Interviewer: Which surface does the binder cover? The target is a YtkA-like domain-containing protein from unclassified Gammaproteobacteria, and the binder is a nanobody, numbered sequentially along its chain.

Target: MLKKFVVLFFISSTCASAQSIAPNLETISQHGYIIKIFSELSPITINNIHNWIINIEDSNYNPISDLTINVYGGMPVHSHGLPTNPKVTSQILPGVYKLEGIKFHMAGEWEIVMEIKKDNSTDIAKIIFDIK

Starting nanobody: EVQLVESGGGVVQPGGSLRLSCVASRITFSLSDMAWYRQTPGNQRDWLATIDSDGDTFYADSVKGRFTVSRDNAKNTVYLQMNSLRPEDTALYYCRDNSRAYWGQGTLVTVSS

Folding the sequences together gives this model.
Amino acid sequence: MLKKFVVLFFISSTCASAQSIAPNLETISQHGYIIKIFSELSPITINNIHNWIINIEDSNYNPISDLTINVYGGMPVHSHGLPTNPKVTSQILPGVYKLEGIKFHMAGEWEIVMEIKKDNSTDIAKIIFDIK
Amino acid sequence: EVQLVESGGGVVQPGGSLRLSCVASRITFSLSDMAWYRQTPGNQRDWLATIDSDGDTFYADSVKGRFTVSRDNAKNTVYLQMNSLRPEDTALYYCRDNSRAYWGQGTLVTVSS
């Protein structure tokens, strides 16, 4: 009986090298949307204007397109808002939005509120985090 | 860091009721939007309910009218009251601080006769 040589080519599952990068911040909206923030600054430092990439998916991880997103912020301990007026300027890909012109001028705990609108529906997401 | 500990899971008959609790270990609990999720083996975690920092509540259609989320900020606790339980409600139930992106460890609910 001839034995067959089976050459097992182990494809290393280091396909993880092509996996998604961990977000700098994340939250879930009141209606259950999954929101991930990727910051141009990592770590996020004070007094540096920069941009964020906002990824928004439904609870089944499907991207949500054509949203109007308004971003507000402040420090809960201080009665101060953001020092800038950041705007979502484009949808780069389905469910992927560019926020331009964000800046944090003080160290401490910050709250970011996203008002997410589609058609006649409004959803709210909140992110709470520390800036050093 | 937020630490979240769920409790109150157990075995209950169809049509029964169960109350879950989630205790948070942070003094700023009152600022967070808190939520409940559940997971069956081999599936993604399903969102069930959210209670915001103002006490406003939001529910998935699958549980609306049967489940009630509430919070007691003095005790750093969020609750899920589950009524009219069905066998398909059998799952591992998780609490989440959605504002800070922290998960609890989960508590098991089994609905069977």
């Amino acid at each position: 009986m001839l034995k067959k040589f089976v050459v097992l080519f182990f494809i290393s599952s280091t396909c993880a090298s092509a996996q998604s990068i961990a977000p700098n911040l994340e939250t879930i909206s009141q209606h259950g949307y999954i929101i991930k923030i990727f910051s141009e600054l990592s770590p996020i430092t004070i007094n540096n204007i920069h941009n964020w990439i906002i990824n928004i998916e439904d609870s089944n991880y499907n991207p949500i397109s054509d949203l109007t997103i308004n971003v507000y912020g402040g420090m809960p301990v201080h009665s101060h808002g953001l020092p800038t007026n950041p705007k979502v300027t484009s949808q780069i890909l389905p469910g992927v939005y560019k926020l331009e012109g964000i800046k944090f001028h003080m160290a401490g705990e910050w709250e970011i509120v996203m008002e997410i609108k589609k058609d006649n529906s409004t959803d709210i997401a909140k992110i709470i985090f520390d800036i050093k | 860091e937020v630490q979240l500990v769920e409790s109150g899971g157990g075995v209950v008959q169809p049509g029964g009721s169960l109350r879950l609790s989630c205790v948070a270990s942070r003094i700023t609990f009152s600022l967070s939007d808190m939520a409940w999720y559940r997971q069956t083996p081999g599936n993604q975690r399903d969102w069930l309910a959210t209670i915001d920092s103002d006490g406003d509540t939001f529910y998935a259609d699958s549980v609306k009218g049967r489940f009630t989320v509430s919070r007691d900020n003095a005790k750093n606790t969020v609750y899920l009251q589950m009524n009219s339980l069905r066998p398909e409600d059998t799952a591992l139930y998780y609490c989440r601080d959605n504002s800070r992106a922290y998960w609890g460890q989960g508590t098991l609910v089994t609905v069977s006769s």

Designer: It covers target strands carrying E26, T27, I28, E109, K126 and I128, plus loop residues including Q30, H31, Y61 and P76. The nanobody's CDR3 lies along the strands, CDR1 reaches K126 and P76, and CDR2 and the framework meet the loops. Every structure and binding outcome here is computed, not measured.

Interviewer: Take the starting nanobody as the current lead. Do R96K and R100Y, both in CDR3, make the predicted association less stable?

Designer: Yes, far less. In the lead, R96 rests against target I28, while R100 forms a salt bridge with target E109 and touches I128. The variant has no reliable pose. Tyrosine gives up the positive charge and lysine has less reach, but either mutation could be responsible.

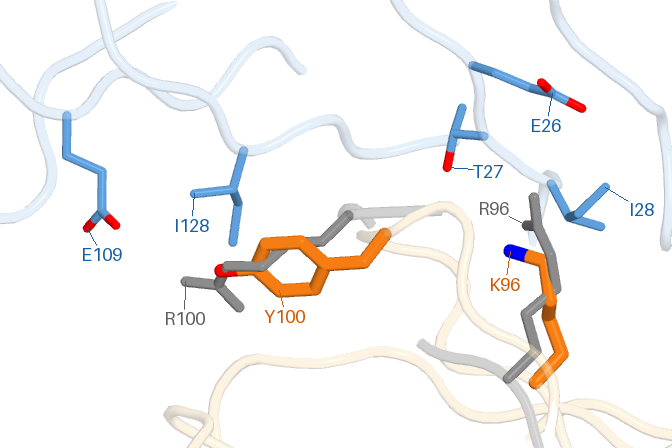
R96K and R100Y near target E26, I28, E109 and I128, with old side chains gray, new ones orange and target residues blue. In every panel, a dashed line is a polar contact in that particular model; the description keeps to bonds found in a majority of the models.

Interviewer: Could D33Q in CDR1 and N98H in CDR3 cost the binder some grip?

Designer: Yes, the predicted grip loosens greatly. D33 pairs with target K126, which neutral glutamine cannot do by charge. N98 touches target I28 and hydrogen-bonds to T27 through backbone. The variant's placement is uncertain, and the two effects can't be separated.

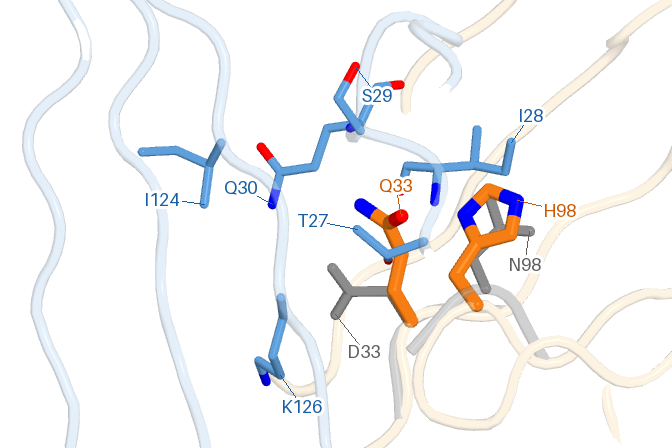
D33Q and N98H laid onto the earlier pose, near target T27, I28 and K126.

Interviewer: Should I expect N98L alone to boost binding?

Designer: No, expect a steep decline, with no dependable pose. Leucine might seem a natural partner for target I28, but I infer that its branched, nonpolar side chain fits poorly where the backbone has to approach T27.

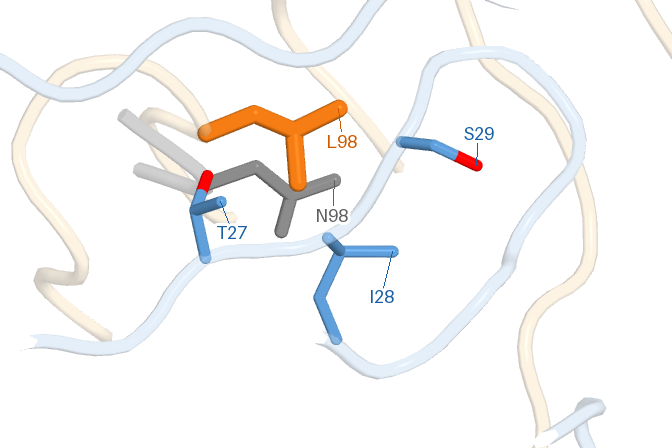
N98L beside target T27, I28 and S29.

Interviewer: Does R96G favour or disfavour binding?

Designer: It strongly disfavours predicted binding, and the binder finds no clear placement. Glycine removes the side chain lying against target I28, along with a positive charge near E26. Arginine may also help support CDR3.

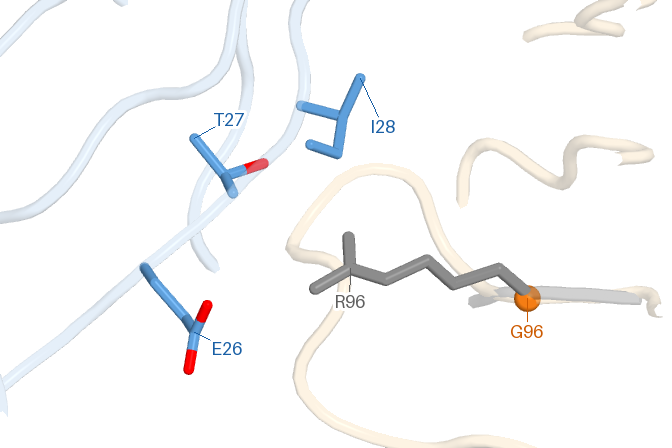
R96G laid onto the earlier pose, near target E26, T27 and I28.

Interviewer: Do R96E and N98G together make the association less stable?

Designer: Yes, far less in the prediction, which settles on no pose. Both original side chains touch target I28, and glutamate brings a negative charge toward target E26. Since losing R96 is damaging by itself, this step says little about glycine at 98.

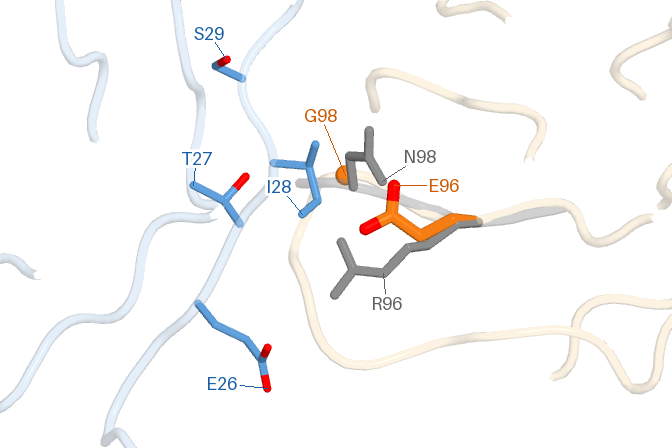
R96E and N98G laid onto the earlier pose, near target E26, T27 and I28.

Interviewer: Could L31I in CDR1 and S99T in CDR3 cost some grip?

Designer: Yes, the modelled grip loosens, and the pose becomes uncertain. Binder L31 touches target P76 and makes a backbone hydrogen bond to K126. S99 sits against target K126 and pairs backbone to backbone with I128. Both replacements branch right next to the backbone, which might disturb those bonds.

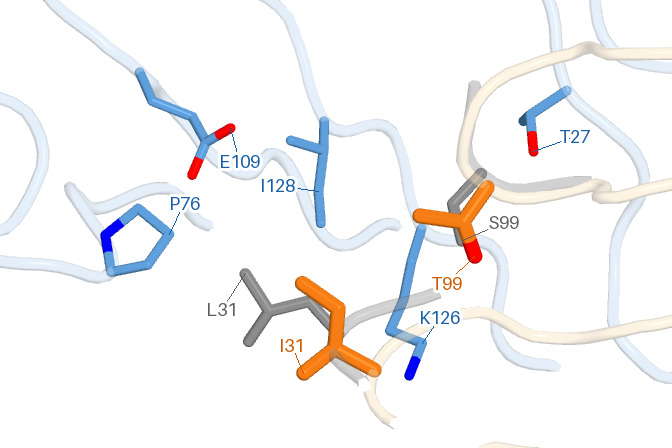
L31I and S99T near target P76, K126 and I128.

Interviewer: Should I expect a boost from S99R?

Designer: No, expect binding to drop sharply, with no trustworthy pose. Serine is small and sits where the two backbones meet. Arginine probably crowds that spot, and it adds positive charge beside target K126.

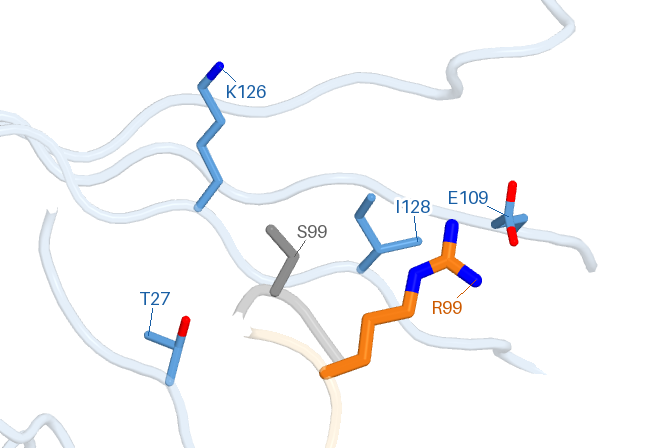
S99R near target T27, E109, K126 and I128.

Interviewer: How does T50Q, in CDR2, bear on binding?

Designer: It strongly disfavours binding in the model, leaving the pose unresolved. T50 only grazes target S29 and Q30, so lost contacts hardly explain it. Perhaps the longer glutamine lacks room.

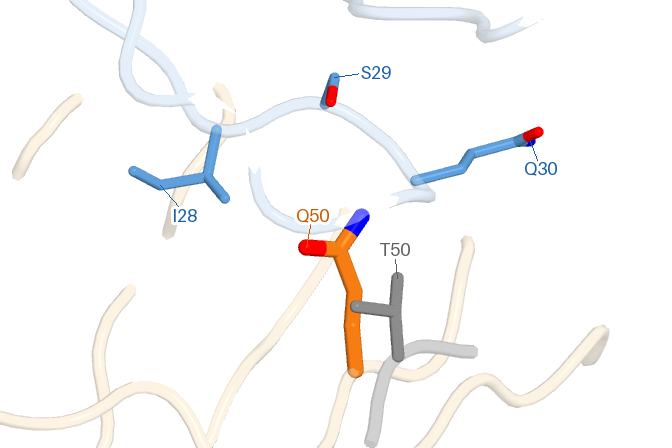
T50Q beside target I28, S29 and Q30.

Interviewer: Do D52N and F58W, also in CDR2, make the association less stable?

Designer: No, the predicted association becomes more stable. N52 still touches target Q30, though without the hydrogen bond D52 makes. W58 leans on Q30, whereas F58 also reaches target H31. The contacts don't explain the gain. A broader ring may cover Q30 better, but neither mutation can claim the credit alone. Both go into the current lead.

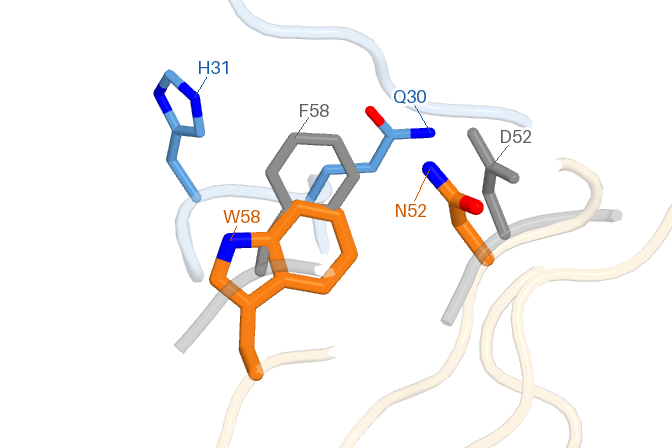
D52N and F58W beside target Q30 and H31.

Interviewer: Could R100Y with A101G, in CDR3, cost that lead some grip?

Designer: Yes, the predicted grip is much looser. Y100 still touches target I128, but the salt bridge to E109 becomes a hydrogen bond, and G101 lets go of target E26. Binder L31 also leaves target P76, despite new framework contacts with target Y61 and G32. I suspect the lost charge, though it isn't isolated.

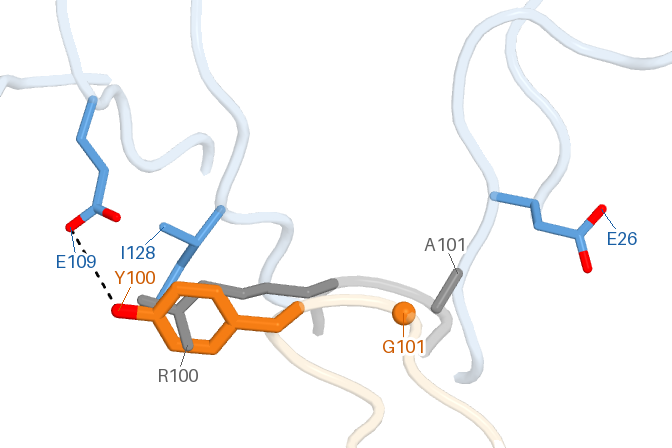
R100Y and A101G near target E26, E109 and I128.

Interviewer: Should I expect R26G in CDR1, with N98E, to boost binding?

Designer: No, expect a large decline and no credible pose. Glycine removes the salt bridges from binder R26 to target E109 and D130. Glutamate puts a longer, charged side chain beside nonpolar target I28. Either could matter.

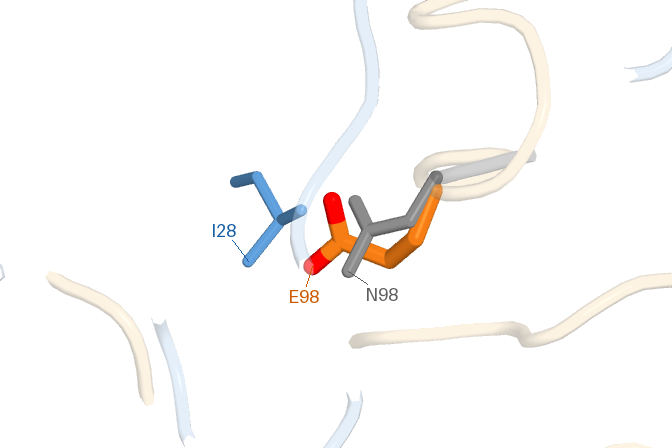
N98E laid onto the earlier pose, beside target I28.

Interviewer: Do N98F and R100L favour or disfavour binding?

Designer: They heavily disfavour predicted binding, and the binder can't be placed with confidence. Phenylalanine adds bulk by target T27 and I28, while leucine cannot form the salt bridge with target E109. Making CDR3 more hydrophobic this way doesn't seem to pay.

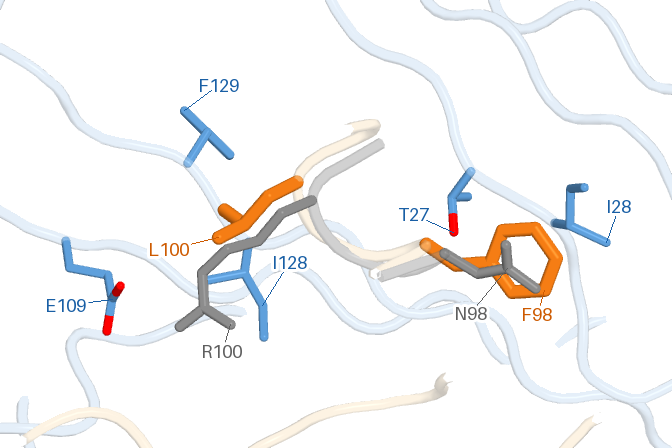
N98F and R100L laid onto the earlier pose, near target T27, I28, E109 and I128.

Interviewer: Do R26G and S32R, both in CDR1, make the association less stable?

Designer: No, predicted stability is about the same. Binder R26's salt bridges vanish, and L31 and S53 lose their hydrogen bonds to target K126. In exchange, R32 lies against target I128, which serine only brushes, and R100 pairs with target D130. These may cancel, and they suggest R26 is dispensable in this setting. The lead is unchanged.

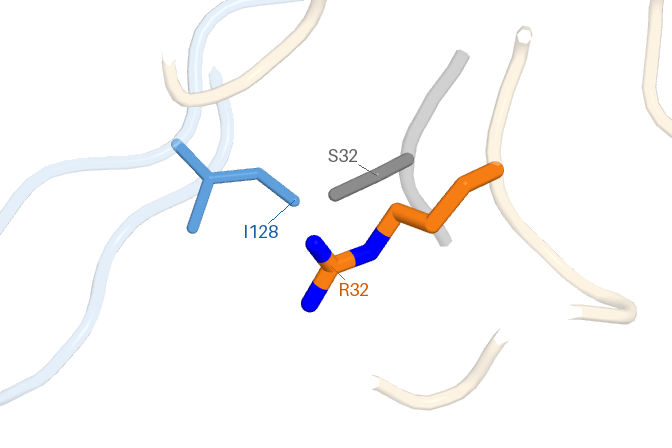
S32R beside target I128.

Interviewer: Could S99L cost some grip?

Designer: Yes, the modelled grip loosens severely. Leucine keeps the backbone pairing with target I128 and adds contact with I127. But binder L31 loses target P76 and K126, and S53 loses K126 too. The extra bulk seems to displace neighbouring loops, and added framework contacts don't compensate.

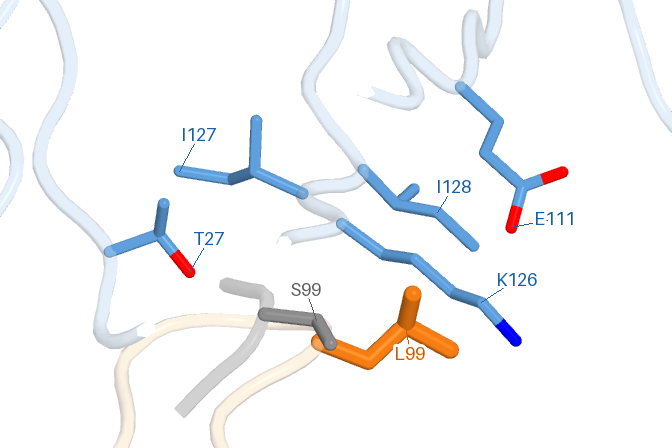
S99L near target K126, I127 and I128.

Interviewer: Should I expect N98G with A101G to boost binding?

Designer: Yes, a large boost is predicted. G98 gives up contact with target I28 but keeps the backbone bond to T27, and G101 only skims target E26. S99 loses its packing against target K126. In the framework, R45 gains a backbone hydrogen bond to target Y61, and W47 meets target G32 and S59. Those gains also appear with S99L, so they can't be the whole explanation. Perhaps the glycines let CDR3 settle more comfortably. Each appears in a poor variant with a different partner, so the credit goes to the pair, and both join the lead.

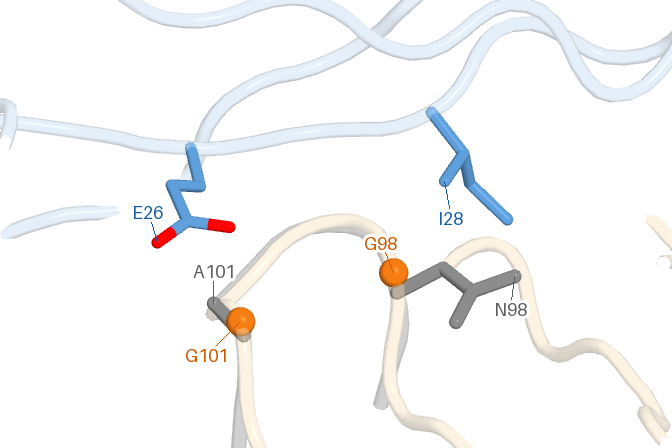
N98G and A101G near target E26 and I28.

Interviewer: Does S53D, in CDR2, favour or disfavour binding?

Designer: It favours predicted binding. Serine's hydrogen bond to target K126 becomes a salt bridge. Aspartate is short enough to occupy much the same place, and its charge complements the lysine, which probably explains the gain. The lead now carries D53.

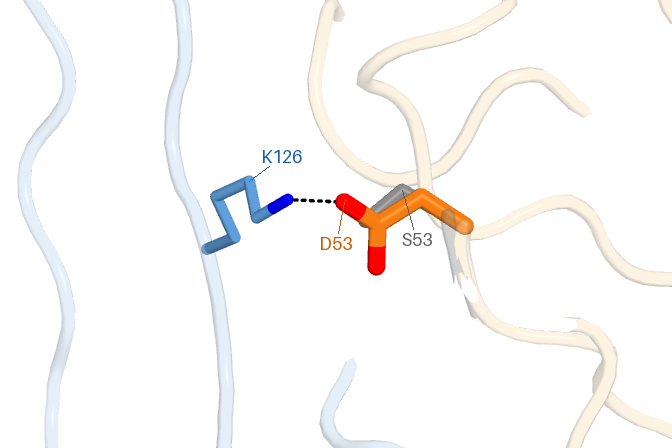
S53D beside target K126.

Interviewer: Does L31E make the association less stable?

Designer: Yes, far less in the prediction. The backbone bond to target K126 survives, but the nonpolar contact with P76 goes, and the new carboxylate sits near target E109. Repulsion and lost packing are the likely costs, so an acid near K126 helps only if suitably placed.

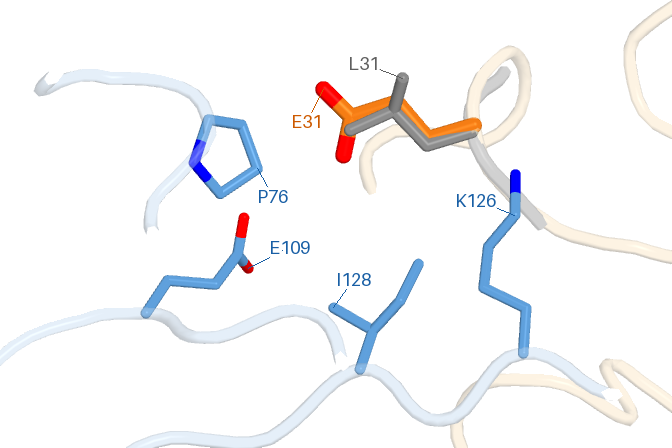
L31E near target P76, E109 and K126.

Interviewer: Could D53V with S99Y cost some grip?

Designer: Yes, the predicted grip weakens greatly, and the pose shifts. V53 loses the salt bridge to target K126. Y99 gives up serine's hydrogen bonds to the backbone of target K126 and I128, and merely grazes E26. Binder Q44 and R45 leave target Y61, while D33 and Y37 find new contacts. Both the missing charge and the bulky ring plausibly contribute.

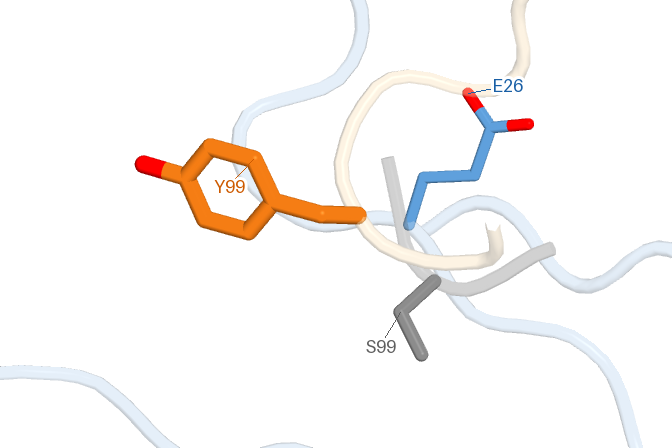
S99Y near target E26, with the old binder laid onto the new pose.

Interviewer: Which design comes out best overall?

Designer: The one carrying D52N, S53D, F58W, N98G and A101G. Its predicted binding is far better than the start's, and its modelled interface is confident.

Its sequence: EVQLVESGGGVVQPGGSLRLSCVASRITFSLSDMAWYRQTPGNQRDWLATINDDGDTWYADSVKGRFTVSRDNAKNTVYLQMNSLRPEDTALYYCRDGSRGYWGQGTLVTVSS

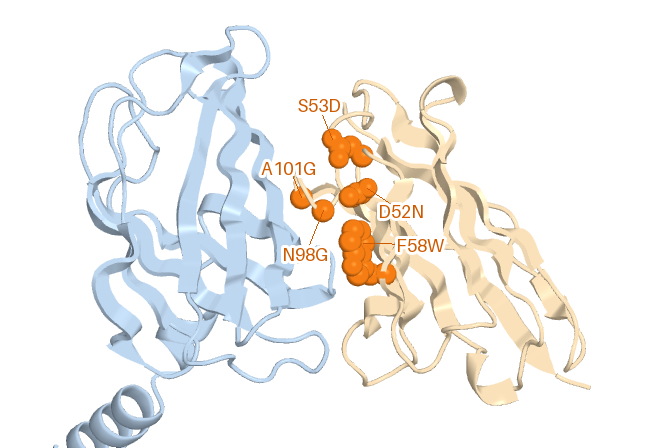
The whole final complex, with the target pale blue, the binder pale orange and side chains that differ from the start as orange spheres.

Interviewer: So what does this target want from a binder?

Designer: The predictions favour a CDR3 whose backbone can bond to target T27, K126 and I128. That means serine at 99, and glycines at 98 and 101 taken together. They favour arginines at 96 and 100, which in the final model pair with target E26 and E109, aspartate at 53 facing target K126, and leucine at 31 against target P76.

At the target's loops, they favour keeping the compact T50, which ends up hydrogen-bonded to the backbone of target Q30, along with the N52 and W58 pair. Framework Q44, R45 and W47 cover target Y61, H31, G32 and S59, though no step tests them.

They argue against larger side chains at 50, 98 or 99, replacing either CDR3 arginine, and putting an acid at 31 beside target E109.